Mutational analysis of a minibinder against a bacterial hydroxylase domain protein

The starting design was a 70-residue minibinder that rested its second and third helices and its C-terminal tail against a bacterial aspartyl/asparaginyl/proline hydroxylase domain-containing protein. All structures and binding outcomes described here were computed, and none was measured.

Target sequence: MLNFELQEALIDVSEIKNELKINDESWKFDVSRQAKIKVQRETEAIFLRAADRGDASVATEEVHASKDSPLAPLFPNTMHFLSTQAEIRNAELGRALFAKLEPGGQVYSHIDRGSYYACRDRYHLVISSADGSPMVCGDEEAVMREGELWWFDNKKPHEAFNRSSSSRIHLIFDLLPKSDPASQLE

Starting binder sequence: SLSEEEFKKRSQEAYDLMIKMFKELNGGIPPSDEEKRKAMNVARLSVKLKFTNSDLQFPVKLMLDPSINV

Computed backbone of the complex, before any changes:
């Protein structure tokens, strides 16, 4: 496949699952996503790292700086996994979130636009997915399974589905390779 | 463990601060009634999660610009 790449399988996600269980109220903290982001209106999110907006006039997708959110200290094992992935890939860690999609839900087709996404690689670690996580990117389809770490080309039209009877939860994060000139300015 | 009265007091203080921050960042325009209801829920969660006053900037900014992509 051109648009999907399995990075690793059989990752032990049990500590991350436990952090989500202990901090379940964190899903309720984001109250605007469903009302204001049309393609994401069927998702919930826990933002672990977000745009570090110094100037509110700059659109979020053009902000390159990222910082830990106030929720990050609740998820120390998750944050350790993220920093380890950045080190392994000799990359700078960008934004990171958990995304939850309930049974029958969909993330509608979109492209991740803006200069922030243009220079970063996006990864998904599948935390929970009973029947796998079907995703479409360009003209390709992949099914991502629990404990798998995937890359996909978020610069192409992509969408996701939960056709199972249980919640779909992914840890999503961005990496900027340190060989890229953009990393040397940040 | 906070008493019910202390929890209500701290939740109201967090809410009032969030409304002030929202107005300051939104050209003096207050949140809608729906946004106010949601802000009160976030204020209660922030007290439970022991957020500092400066941490409250995070949910206020999400209310103003939820364009953070997955």
């Amino acid at each position: 496949m051109l648009n999907f790449e399995l990075q690793e399988a059989l990752i032990d996600v049990s500590e991350i699952k436990n952090e989500l269980k202990i901090n379940d109220e964190s899903w309720k903290f984001d109250v605007s996503r469903q009302a204001k982001i049309k393609v994401q209106r069927e998702t919930e999110a826990i933002f672990l790292r977000a745009a570090d907006r110094g100037d509110a006039s700059v659109a979020t997708e053009e902000v390159h700086a990222s910082k830990d959110s106030p929720l990050a200290p609740l998820f120390p094992n998750t944050m350790h996994f993220l920093s380890t992935q950045a080190e392994i890939r000799n990359a700078e860690l960008g934004r990171a979130l958990f995304a939850k999609l309930e049974p029958g839900g969909q993330v509608y087709s979109h492209i991740d636009r803006g200069s922030y996404y243009a220079c970063r690689d996006r990864y998904h670690l599948v935390i929970s997915s009973a029947d796998g996580s079907p995703m479409v990117c360009g003209d390709e389809e992949a099914v991502m399974r629990e404990g798998e770490l995937w890359w996909f080309d978020n610069k192409k039209p992509h969408e996701a589905f939960n056709r199972s009877s249980s919640s779909r939860i992914h840890l999503i994060f961005d990496l900027l390779p340190k060989s890229d000139p953009a990393s040397q300015l940040e | 463990s906070l008493s019910e009265e202390e929890f209500k007091k701290r939740s109201q203080e967090a809410y009032d601060l969030m409304i002030k921050m929202f107005k300051e960042l939104n050209g003096g325009i207050p949140p809608s009634d729906e946004e106010k209801r949601k802000a009160m829920n976030v204020a209660r969660l922030s007290v439970k999660l022991k957020f500092t006053n400066s941490d409250l900037q995070f949910p206020v900014k999400l209310m103003l610009d939820p364009s953070i992509n997955v």

Binder Val42, Leu45, Phe51, Phe58 and Pro59 gathered around target Phe29, while binder Glu35, Lys48 and Asp65 formed salt bridges with target Lys36, Glu25 and Arg53, respectively. Each round mutated the best design so far, called the incumbent. Residues below belong to the binder unless marked as the target's.

Round 1. Leu45Met + Asp65Leu + Val70Asn altered helix 2 and the tail. Leu45 had touched target Glu25, Lys28 and Phe29, Asp65 target Arg53 and Thr60, and Val70 target Gln40, Arg122 and Ile172. The set was predicted to underperform the incumbent by a wide margin. It could not be placed reliably on the target, so no contacts were available to explain the loss.

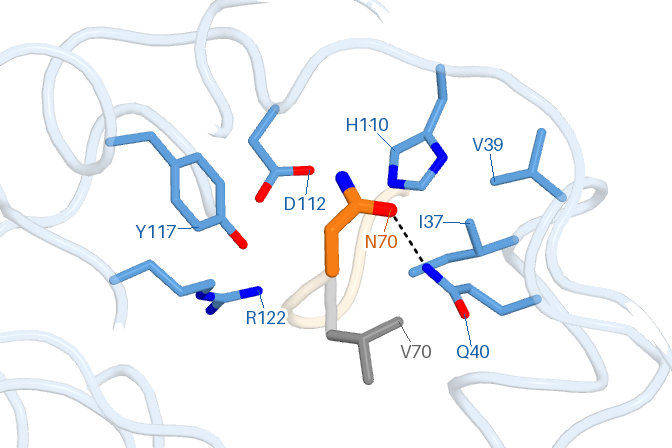
Val70Asn is shown near target Gln40, Tyr117 and Arg122, with the old side chain gray, the new one orange and target residues blue. In every panel, a dashed line is a polar contact in that particular model; only those that persist from model to model count as bonds in the text.

Round 2. Leu49Phe + Phe51Tyr enlarged a leucine lying against target Leu74 and a loop phenylalanine touching target Phe29, Pro70 and Leu71. This form was predicted to grip the target far less tightly. No dependable binding arrangement emerged, leaving crowding of the hydrophobic patch as only a possible cause.

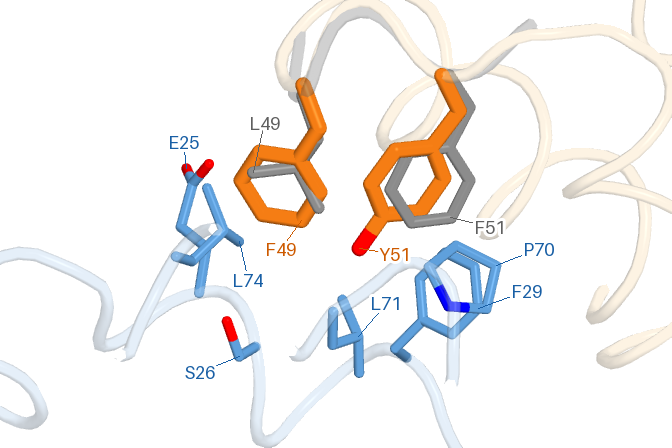
Phe51Tyr + Leu49Phe is overlaid on the earlier design's pose, beside target Phe29, Pro70, Leu71 and Leu74.

Round 3. Glu34Phe + Val42Ile + Val70Ile changed a helix 2 glutamate with no regular partner, the valine on target Phe29, and the terminal valine on target Gln40 and Ile172. Together they were a setback for modelled binding. Phe34 only grazed target Ala35, and Ile42 stayed on target Phe29. Ile70 kept target Gln40 but lost target Ile172 and the backbone hydrogen bond to target Arg122, so the added bulk apparently bought little packing.

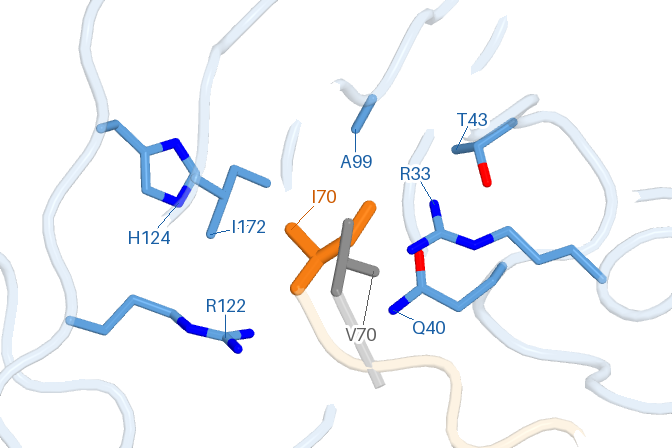
Val70Ile is shown with target Gln40, Arg122 and Ile172.

Round 4. Phe51Tyr + Asp55Glu + Lys61Gln replaced two neighbours of target Pro70 and a helix 3 lysine that brushed target Arg53. Computed affinity decreased relative to the incumbent. Tyr51 hydrogen-bonded to the backbone of target Pro70 but left target Leu71, Glu55 stayed on target Pro70, and Gln61 found no lasting partner. Lys38 also lost its bond to the backbone of target Val31. The new hydrogen bond may not have repaid these losses.

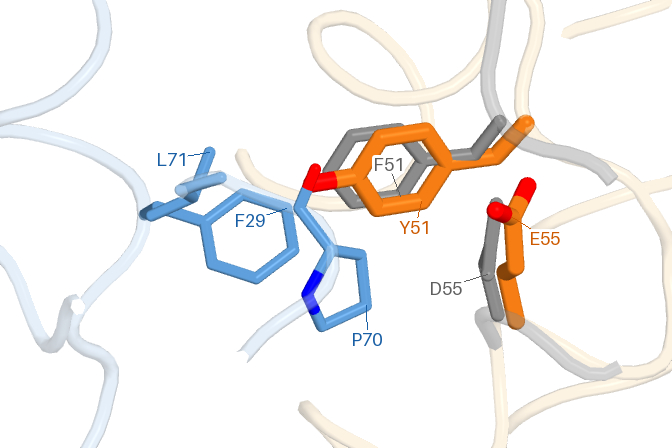
Phe51Tyr + Asp55Glu is shown with target Phe29, Pro70 and Leu71.

Round 5. Val42Ile + Pro59Phe + Lys61Glu enlarged two residues on target Phe29 and reversed the charge near target Arg53. Predicted recognition of the target improved greatly, and this variant became the incumbent. Ile42 retained target Phe29, Phe59 spanned target Phe29, Val31, Pro70 and Leu71, and Glu61 formed a salt bridge with target Lys67. The aromatic ring probably covered hydrophobic surface that proline could not reach, with the charge pair adding support, although neither contribution was isolated.

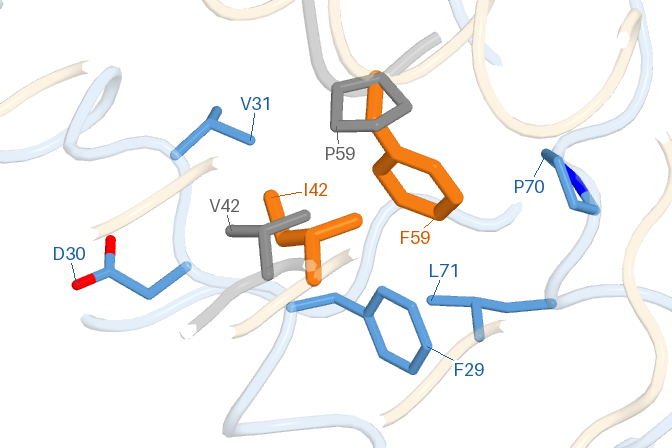
Pro59Phe + Val42Ile is shown with target Phe29, Val31, Pro70 and Leu71.

Round 6. Lys38Tyr + Leu45Lys + Asp65Gln replaced a lysine now paired with target Asp30, the leucine on target Glu25, Lys28 and Phe29, and an aspartate paired with target Arg33 and Arg53. The variant was expected to bind more weakly than the incumbent. The binder shifted, leaving Tyr38 on target Val31, Lys45 on target Phe29 and Gln65 on target Thr60. Giving up salt bridges for neutral contacts plausibly contributed.

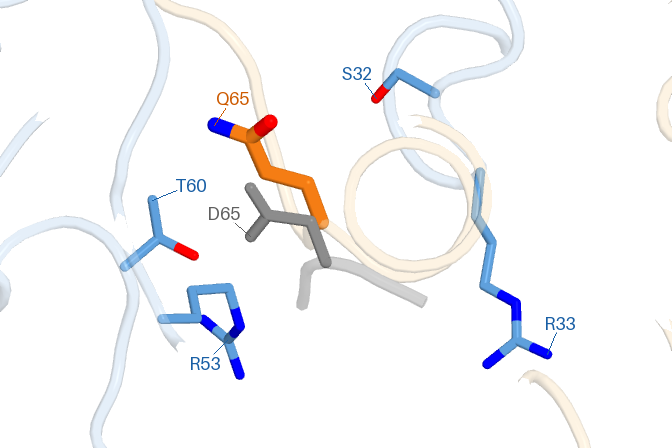
Asp65Gln is shown with target Arg33, Arg53 and Thr60.

Round 7. Ser46Gly + Val70Ile removed a helix 2 side chain that skimmed target Phe29 and extended the terminal valine, then against target Gln40 and Leu97. The pair outperformed the incumbent in the predictions and was carried forward. Gly46 made no persistent contact, while Ile70 added target Thr43 but gave up the valine's backbone hydrogen bonds. Ser67 gained target Glu61, and Ile68 gained target Arg33 and Gln40. A better seated tail was a plausible cause, but Val70Ile had also been in the losing set of round 3 and could not be credited alone.

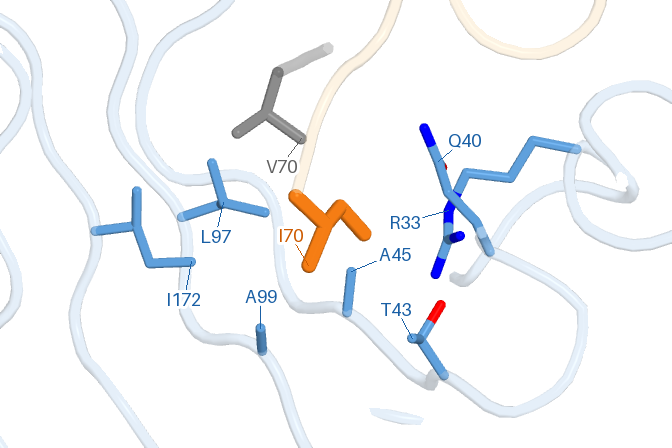
Val70Ile is shown near target Gln40, Thr43 and Leu97, with the old binder overlaid on the new pose.

Round 8. Met63Ala + Asn69Ala trimmed a helix 3 methionine on target Val31 and a tail asparagine that lay against target Asp112 and Tyr117, its backbone bonded to target Tyr117 and Arg122. Introducing them was a severe setback for predicted binding. The binder moved, Ala63 bonded through its backbone to target Lys36, and Ala69 met target Phe47. The Glu35 salt bridge also broke. One or both longer side chains had probably helped hold the binder in position.

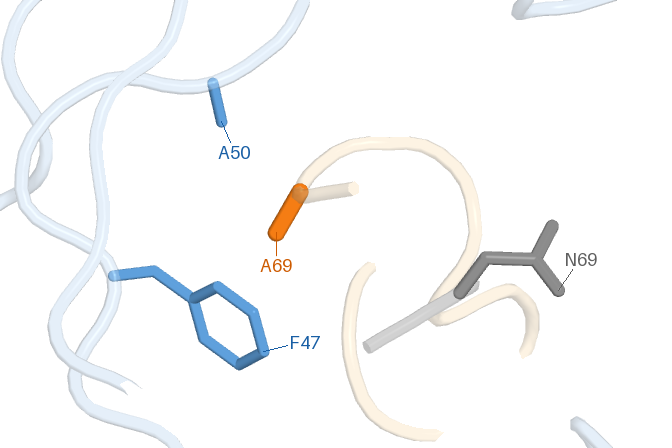
Asn69Ala is shown near target Phe47 and Ala50, with the old binder overlaid on the new pose.

Round 9. Ser67Gly + Ile70Phe changed a tail serine hydrogen-bonded to target Glu61 and Tyr117, and the isoleucine on target Gln40, Thr43 and Leu97. Computed affinity roughly matched that of the incumbent, which was retained. Phe70 occupied a different site, including target Ala99, Val107, His124 and Ile172, and the Gly67 backbone bonded to target Gln40. The new aromatic packing may have been offset by the loss of earlier tail contacts and of the salt bridge to target Lys67.

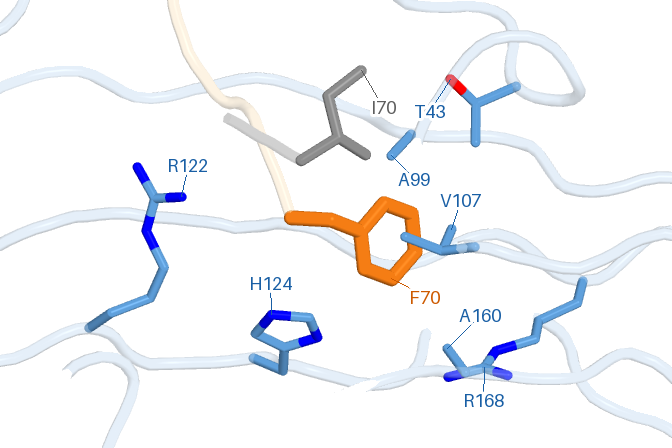
Ile70Phe is shown with target Ala99, Val107, His124 and Ala160.

Round 10. Glu35Thr + Phe58His replaced the partner of target Lys36 and a helix 3 ring lying across target Ala50, Lys67, Ser69 and Pro70. This form was modelled as holding the target far less tightly. In a shifted pose, Thr35 had no stable partner and His58 kept only target Ser69 and Pro70. The missing charge and the smaller, more polar ring were both plausible causes.

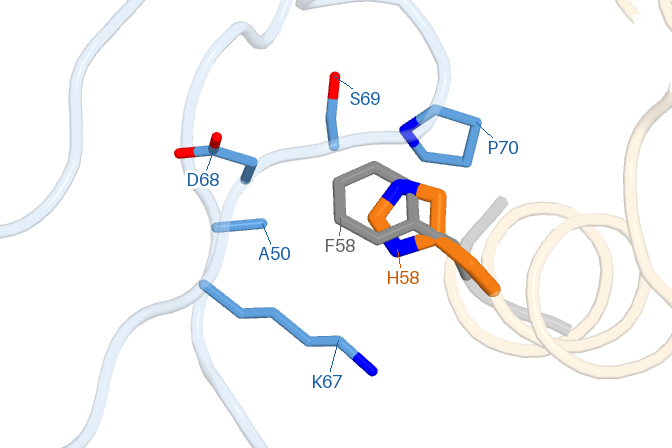
Phe58His is shown with target Ala50, Lys67, Ser69 and Pro70.

Round 11. Glu35Gln + Leu45His + Ile68Tyr altered the same glutamate, the leucine on target Lys28 and Phe29, and a tail isoleucine touching target Arg33, Gln40 and Phe47. The combination was a major setback for computed binding. Gln35 did not engage target Lys36, His45 touched target Glu25 and Phe29, and Tyr68 lay on target Phe47 and Ala50 without the backbone bond to target Gln40. Neutralizing position 35 may again have mattered, since an amide cannot form a salt bridge.

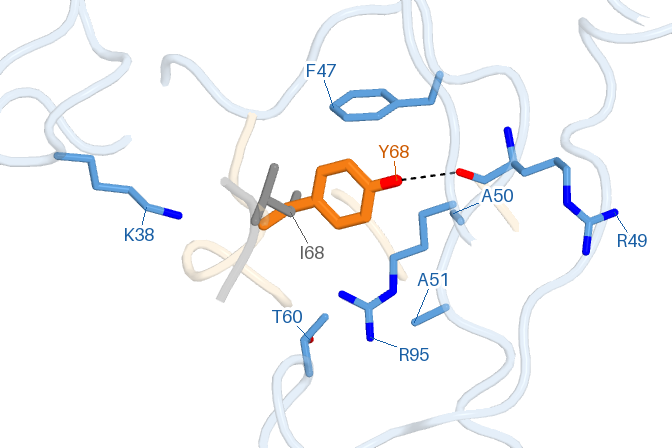
Ile68Tyr is shown with target Phe47, Ala50 and Arg95.

Round 12. Leu45Phe + Leu49Met + Ser67Ala exchanged two helix 2 leucines on target Phe29 and removed the hydroxyl bonded to the backbone of target Glu61. Predicted recognition was poorer than in the incumbent. Phe45 reached target Phe29, Leu71 and Leu74, Met49 moved to target Leu74, and Ala67 scarcely met target Ile37. The binder shifted, and Phe51 and Phe59 both left target Phe29, suggesting that the new ring displaced existing packing.

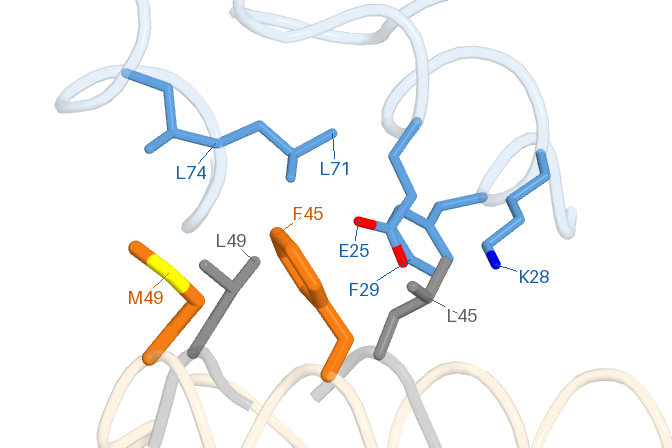
Leu45Phe + Leu49Met is shown with target Phe29, Leu71 and Leu74.

Round 13. Met63Ala + Ser67Leu + Ile68Trp shortened the methionine on target Val31 and enlarged both the serine at target Glu61 and the isoleucine on target Arg33 and Phe47. Much weaker binding was expected than for the incumbent. With the binder repositioned, the Ala63 backbone bonded to target Lys36, Leu67 grazed target Ile37, and Trp68 lay against target Arg95. Asn69 lost its packing against target Asp112 and Tyr117. The tail may have been too bulky, though Met63Ala had also accompanied a shift in round 8.

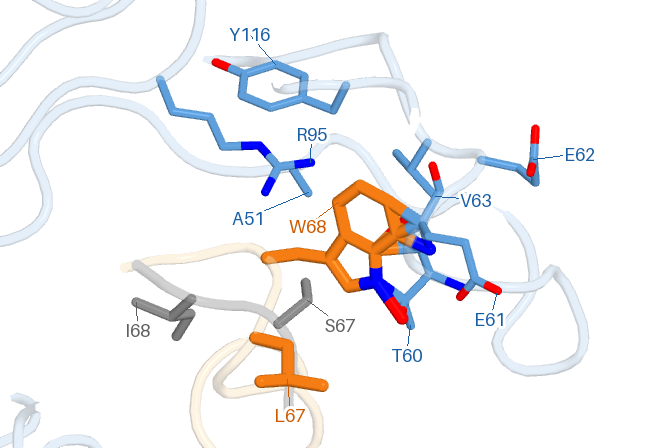
Ile68Trp + Ser67Leu is shown with target Thr60, Glu61 and Arg95.

Round 14. Ile42Met + Phe59Leu changed two residues on target Phe29, the second of which also covered target Pro70 and Leu71. The pair was predicted to fall far short of the incumbent. Both new side chains retained target Phe29, but Leu59 reached neither of the other two, and the Glu35 salt bridge was lost. Together with round 5, this suggested that position 59 needed a broad ring to bridge the patch.

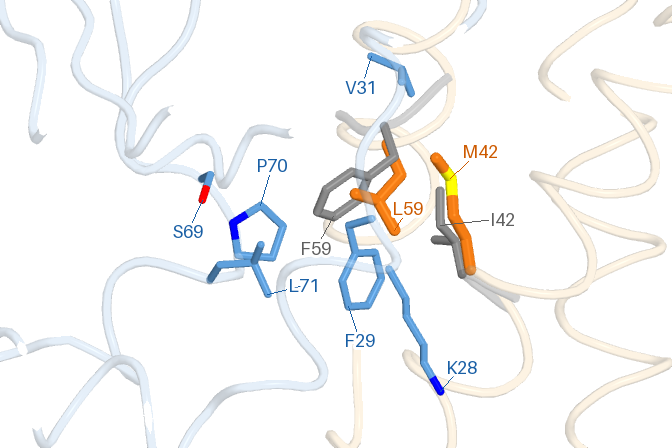
Phe59Leu + Ile42Met is shown with target Phe29, Pro70 and Leu71.

Round 15. Leu45Glu + Phe51Trp replaced the leucine on target Lys28 and Phe29 and the loop ring on target Phe29 and Pro70. The modelled grip on the target was far looser. Trp51 added target Leu71, but Glu45 sat close to the like charge of target Glu25, and Leu49 and Phe59 lost target Phe29. Charge repulsion and crowding by the larger ring may both have contributed.

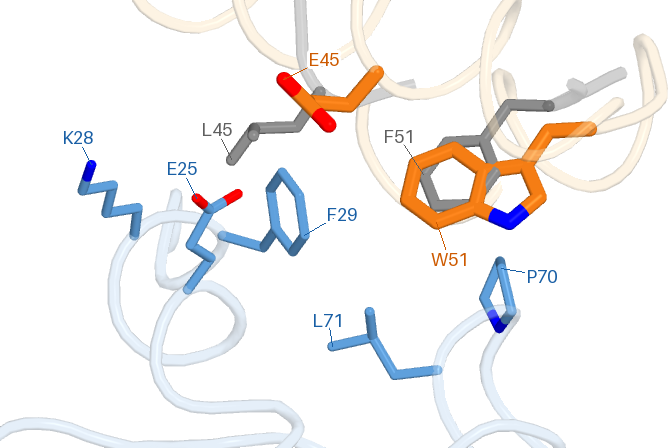
Phe51Trp + Leu45Glu is shown with target Glu25, Phe29, Pro70 and Leu71.

The best design overall came from round 7 and carried Val42Ile + Ser46Gly + Pro59Phe + Lys61Glu + Val70Ile. It was predicted to bind far better than the starting design, and its interface was modelled with confidence.

Final binder sequence: SLSEEEFKKRSQEAYDLMIKMFKELNGGIPPSDEEKRKAMNIARLGVKLKFTNSDLQFFVELMLDPSINI

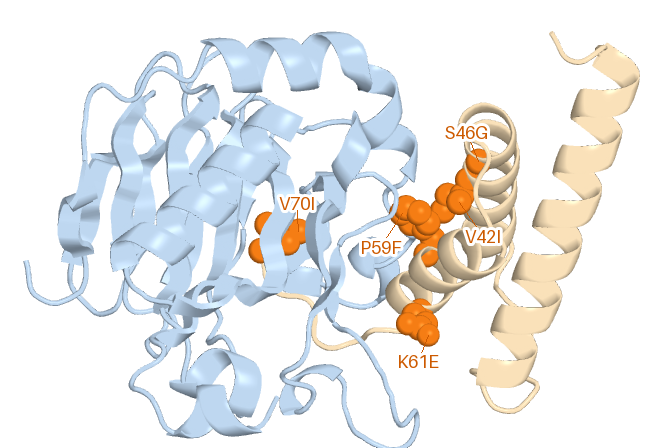
The final complex is shown with the target pale blue, the binder pale orange and the side chains that differ from the start as orange spheres.

Because mutations were always combined, preferences at single positions remained inferences. The predictions favored hydrophobic cover for target Phe29, Pro70 and Leu71, supplied by aliphatic Ile42, Leu45 and Leu49 and by phenylalanines at 51, 58 and 59, with Leu62 and Met63 extending it over target Val31. Around this core they favored acidic residues at 35 and 61, facing target Lys36 and Lys67. In the tail they favored polar Asp65, Ser67 and Asn69 alongside isoleucines at 68 and 70, although phenylalanine at 70 was tolerated together with glycine at 67. The changes to avoid, on this evidence, were replacing Leu45, enlarging Phe51, shrinking residues 58, 59 or 63, neutralizing Glu35 or Asp65, and placing a large aromatic residue at 68.